Biochemist: How does a small helical protein grip a greasy, phenylalanine-rich surface with a few arginines in it? That is the problem posed by this thioesterase from Gammaproteobacteria.

Target: MVLRFRFMFLLFIHFFKRTIGIMDENTLEFRVLFNDVDIKRMSSDRYLPIMDLGRINIILQAGLMRSFIKNKWVPVSRVATIRYKYPLKFFQKYTLKSRIIYWDEEWVWTEHLFQKNGKKTTVGITKITFLGPDGMVPISDVIEAYGHPVSRIEMPDVIKELMKVELSLQDL

Starting binder, 78 residues: SPMEELNKKYVKESIELIKKMTKDEIRFFINLVEKPLNSFGKVLVYHDGYLTEEQREYVEREYRAYASLLEQMKELVQ

Predicted starting complex, target first:
């Protein structure tokens, strides 16, 4: 668990109303804590739960948190792809920029950029869906709960390539 | 300290917002807060000898803020 008290405060402030669009990029500021590090640097596995916070913030600032709690919708990751370029060291400040880059009837793809002093250190892309009491939630139900127009996005090339990798993994 | 007073202000403001939520919504956040609180508690017990004074003060302030928040949220759903 990587929740921070400052993030909890953001959850409460943004709980009641939409502040940005669901397709808009959000930015979170964090500090690398010792429960994030292996040997003085953020461990590779810690990036996953930090990206979860970025996804929660998309839902939150889109004004969807109350709907998710009411409907008992839970985000579930199917695939995560992370490229580590520069380490984040203990106690360093960094930003996480998160946005939806593609969606279809079943899946949402989110992009997460970790930055220190404006320089990209790590990028993650996750493929997620939502589960409710009756199984997988169609993305159209989430868009309906959102209640505002959502522009169609053409599938980015990176998503096409990641889907090919996923199909290959299914053969293993 | 100034950071301690800031955390106390944030807890107070958080509780005023949480009072506007349904009991089911408050229970959701209680569950969400308990895991970080336990994590910071373990850090203080198992890693204390490896922390600088600044790092220890940071973790202790986070722990106290989470503990206060959790206690007050539990009172609201009783």

Structural biologist: Every structure and outcome here is a computed view of the interface, not a measurement.

Biochemist: Do M to E at position 21, Y to L at 58 and A to Y at 65 make a better or worse binder?

Structural biologist: Far worse, in prediction. Originally, loop residue M21 touches target F15 and F16, while the third helix's Y58 meets target L33 and F91, and its A65 meets target F5. The mutant has no reliable placement. Charge beside aromatic rings may hurt, but no change is isolated.

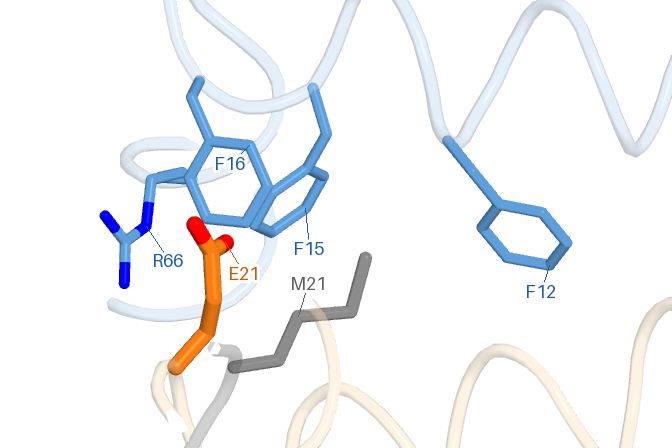
M to E at position 21, overlaid on the earlier pose near target F15 and F16, with the old side chain gray, the new orange and target residues blue. These views use one predicted model apiece and draw its polar contacts as dashes; some don't hold up in repeat predictions, and the text doesn't count them.

Biochemist: Do K to W at position 20, E to W at 25 and E to L at 54 help or harm?

Structural biologist: They greatly harm predicted binding. In the baseline, binder K20 lies against target F16, binder E25 forms a salt bridge with target R66, and binder E54 grazes target F91. Again no dependable pose emerges, although tryptophan certainly cannot supply that bridge's charge.

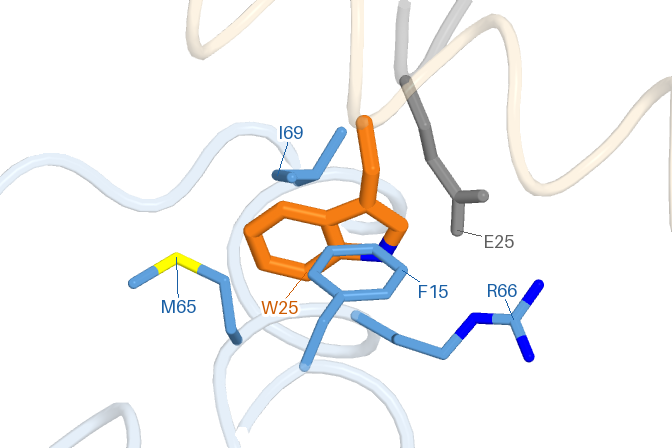
E to W at position 25, overlaid on the earlier pose near target F15, R66 and I69.

Biochemist: Is binding preserved, improved or reduced by Y to A at position 10, F to L at 29 and E to A at 62?

Structural biologist: Sharply reduced, by prediction. Position 10, in the first helix, keeps target F5 but loses R6 and F9. Position 62 loses its hydrogen bond to target F5's backbone. Binder L29 retains target L11, F12 and F15. The alanines may remove too much, though blame cannot be assigned.

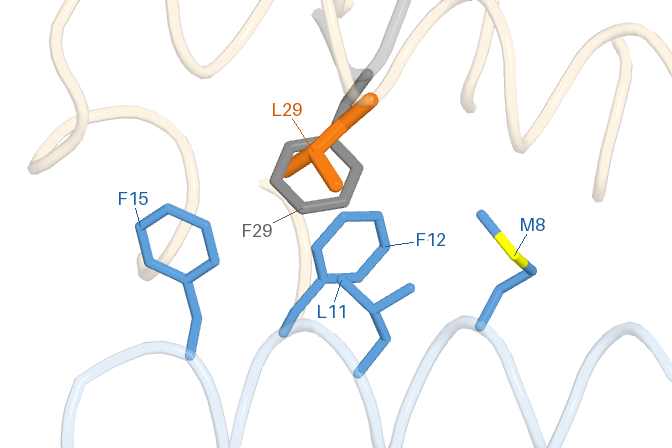
F to L at position 29, with target M8, L11, F12 and F15.

Biochemist: How does binding shift, if at all, with K to R at position 42?

Structural biologist: Upward, in the prediction, and this mutant becomes the baseline. The second-helix lysine has no steady contact; arginine just brushes target N35. So faint a touch hardly explains the gain.

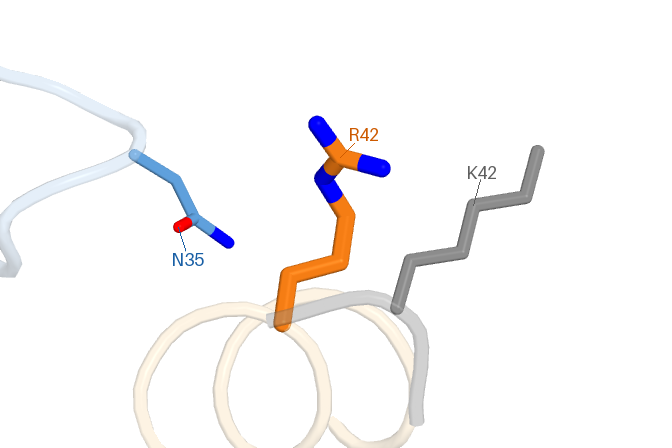
K to R at position 42, with target N35.

Biochemist: Does S to D at position 14 leave binding better or worse than the baseline?

Structural biologist: Much worse, as modelled. The first-helix serine sits against target F12; aspartate only skims M8 and F12, and binder Y10 loses target F9. A carboxylate probably suits both this greasy setting and the helix poorly.

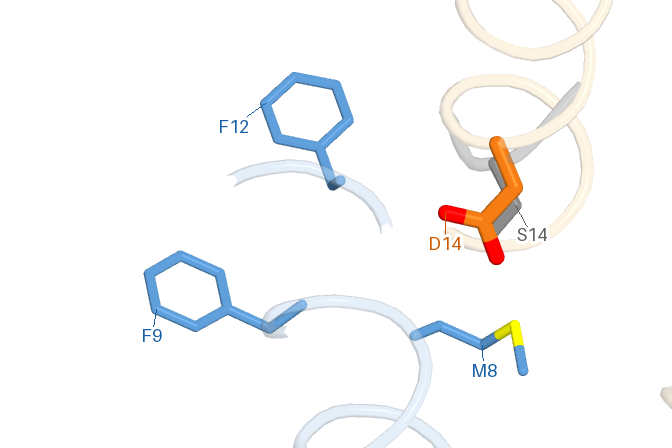
S to D at position 14, with target M8, F9 and F12.

Biochemist: Does F to Q at position 28 give a better or worse binder?

Structural biologist: A worse one, by prediction. The second-helix ring covers target M65 and I69, whereas glutamine keeps only I69. A polar amide likely makes a poorer cover.

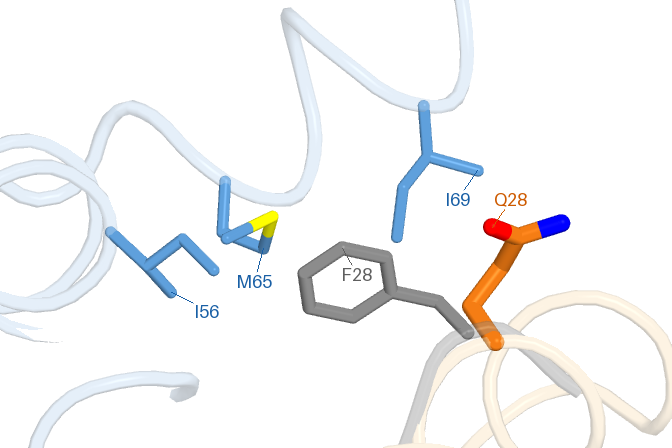
F to Q at position 28, with target I56, M65 and I69.

Biochemist: Do Y to L at position 10, Y to H at 66 and E to K at 71 help or harm?

Structural biologist: They help predicted binding, and all three join the baseline. The pose shifts. Position 10 keeps target F9 but gives up F5 and R6. Third-helix position 66 retains target F5 and M8, adds F9, and moves its backbone hydrogen bond from target L3 to R6. Binder N7 also bonds to target R6, while position 71 still makes no steady contact. Smaller side chains may allow a better seating, but the credit belongs to the set.

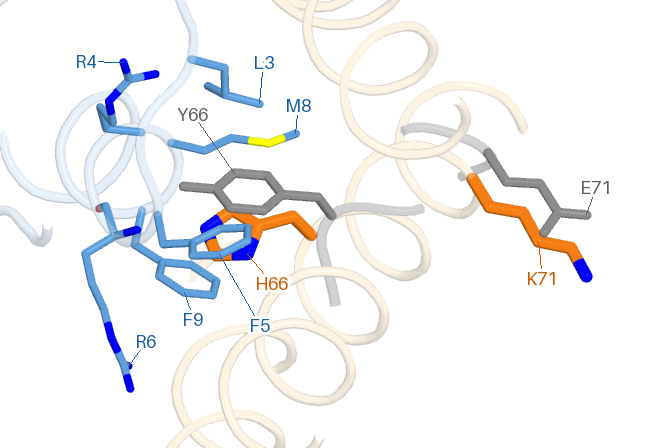
Y to H at position 66 and E to K at 71, with target L3, F5, R6, M8 and F9.

Biochemist: Does K to I at position 20 preserve, improve or reduce binding?

Structural biologist: Predicted binding is reduced. Both residues rest on target F16 from the first helix's end, and distant binder Q55 loses target F90. The contacts offer no clear reason.

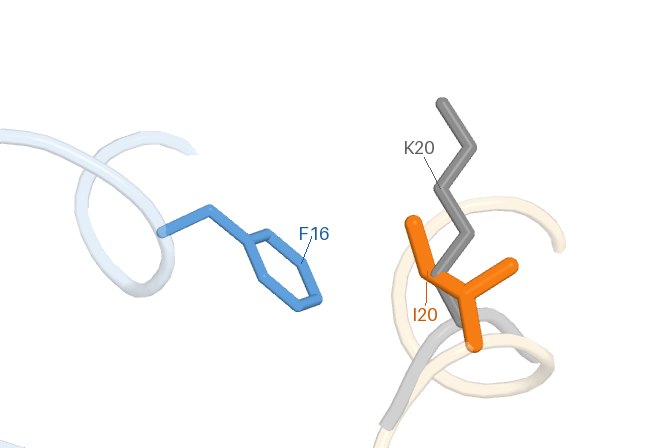
K to I at position 20, with target F16.

Biochemist: Which way does F to G at position 40 move binding?

Structural biologist: Downward, as computed. This second-helix ring now spans target F5, L33, F34 and N35; glycine merely grazes target L3. It probably leaves a gap and loosens the helix.

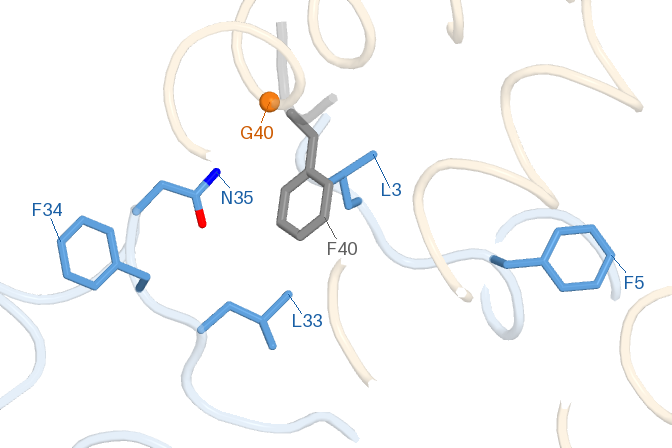
F to G at position 40, with target L3, F5, L33, F34 and N35.

Biochemist: Is S to P at position 14 better or worse than the baseline?

Structural biologist: Far worse, in prediction. Serine now only brushes target F9 and F12. Proline presses on F12, but the pose moves and binder N7 loses target R6. Like aspartate, proline may unsettle the helix.

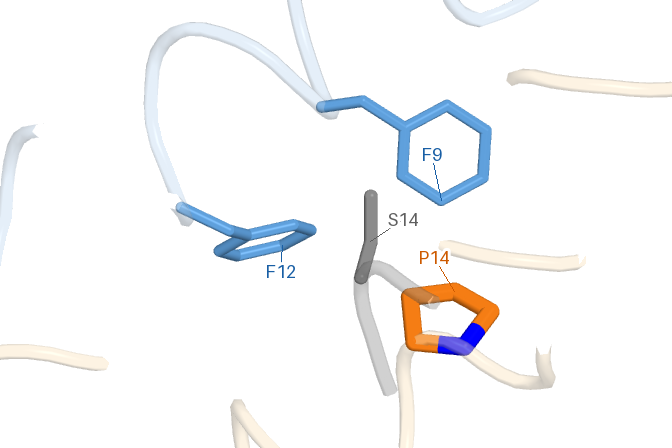
S to P at position 14, with target F9 and F12.

Biochemist: Does L to V at position 44 make a better or worse binder?

Structural biologist: Neither; predicted binding stays comparable, and the baseline keeps leucine. The shorter second-helix residue loses target F34, a contact that seems dispensable.

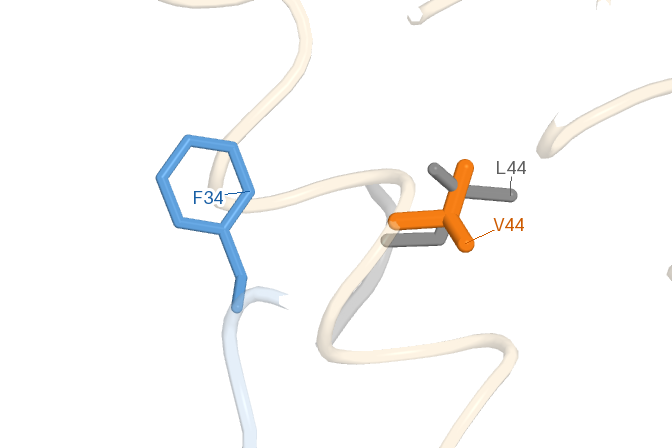
L to V at position 44, with target F34.

Biochemist: Do V to W at position 33, F to Y at 40 and Q to Y at 55 help or harm?

Structural biologist: They harm predicted binding. Binder W33 adds target F12 to M8. Binder Y55 adds target L33 and F34 to F90 and F91, hydrogen bonding to F34's backbone. But position 40 trades its broad packing for a hydrogen bond to target L3's backbone. That loss echoes the glycine mutant, though it isn't isolated here.

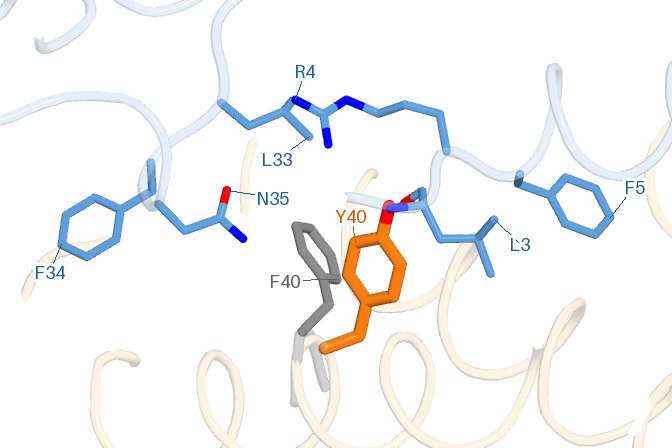
F to Y at position 40, with target L3, F5, L33, F34 and N35.

Biochemist: Is binding preserved, improved or reduced after E to N at position 25?

Structural biologist: Greatly reduced, as modelled. The second-helix glutamate touches target F15 and I69 and pairs with R66. Shorter, neutral asparagine keeps only F15, suggesting that charge and reach matter.

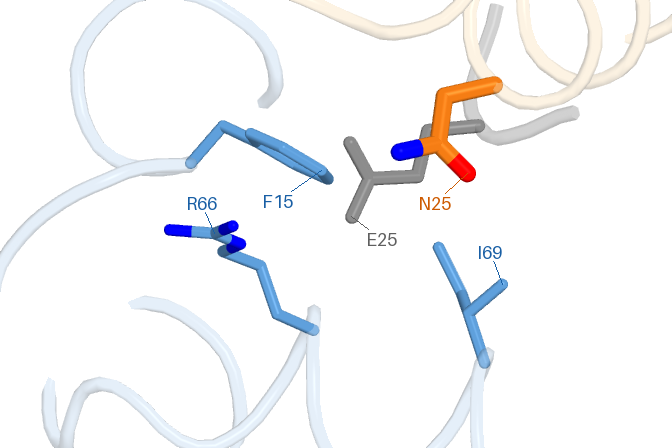
E to N at position 25, with target F15, R66 and I69.

Biochemist: How does binding shift with K to R at position 20, M to F at 21 and L to F at 32?

Structural biologist: Steeply downward, by prediction. Position 20 keeps target F16, and position 21 keeps target F12, F15 and F16. Position 32, however, leaves target M1 for L53 and I56, and the pose shifts. Added bulk may be responsible, but the changes are inseparable.

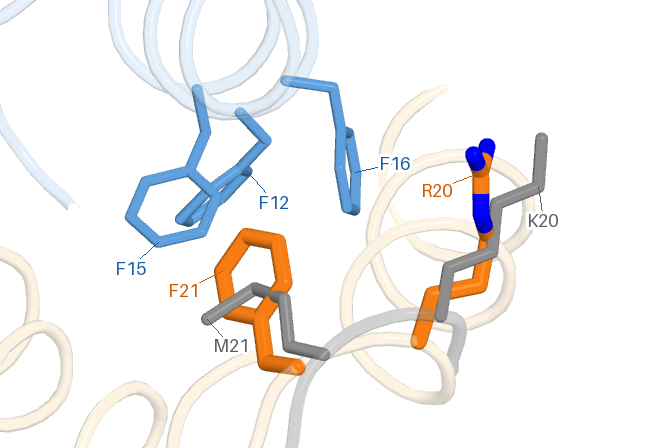
M to F at position 21 and K to R at 20, with target F12, F15 and F16.

Biochemist: Does I to A at position 18 leave binding better or worse?

Structural biologist: Neither; predicted binding looks about equal, so isoleucine stays. Alanine still reaches target F12 from the first helix, so bulk seems unnecessary there.

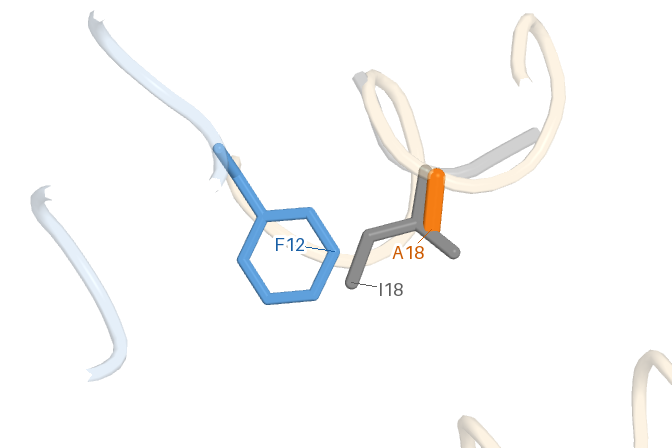
I to A at position 18, with target F12.

Biochemist: Which design comes out best?

Structural biologist: The one carrying L10, R42, H66 and K71. It is predicted to bind far better than the start, with a confidently modelled interface.

Final binder: SPMEELNKKLVKESIELIKKMTKDEIRFFINLVEKPLNSFGRVLVYHDGYLTEEQREYVEREYRAHASLLKQMKELVQ

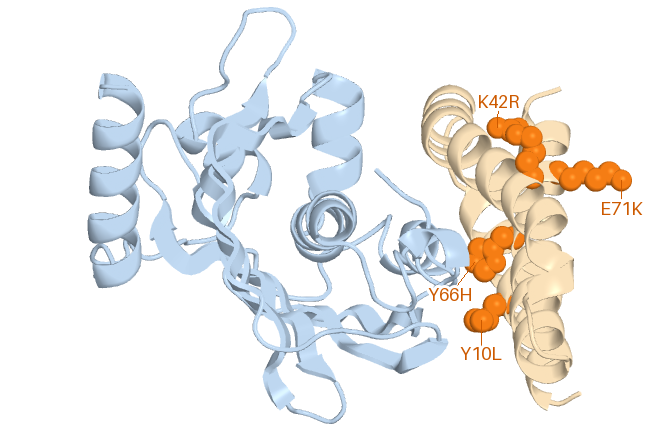
The final complex, with target pale blue, binder pale orange and changed side chains as orange spheres.

Biochemist: What does this target want?

Structural biologist: The predictions favor a hydrophobic face with well-placed polar partners. Binder L17, M21 and F29 cover the helix around target F12, F28 meets target I69, and F40 reaches target F5 and F34. Binder E25 supplies an acid for target R66, while N7, E62 and H66 engage target R6. Arginine is preferred at binder position 42, and L10, H66 and K71 are favored as a set. Positions 18 and 44 tolerate smaller side chains. Avoid aspartate or proline at 14, isoleucine at 20, losing the acid at 25, and removing the rings at 28 or 40.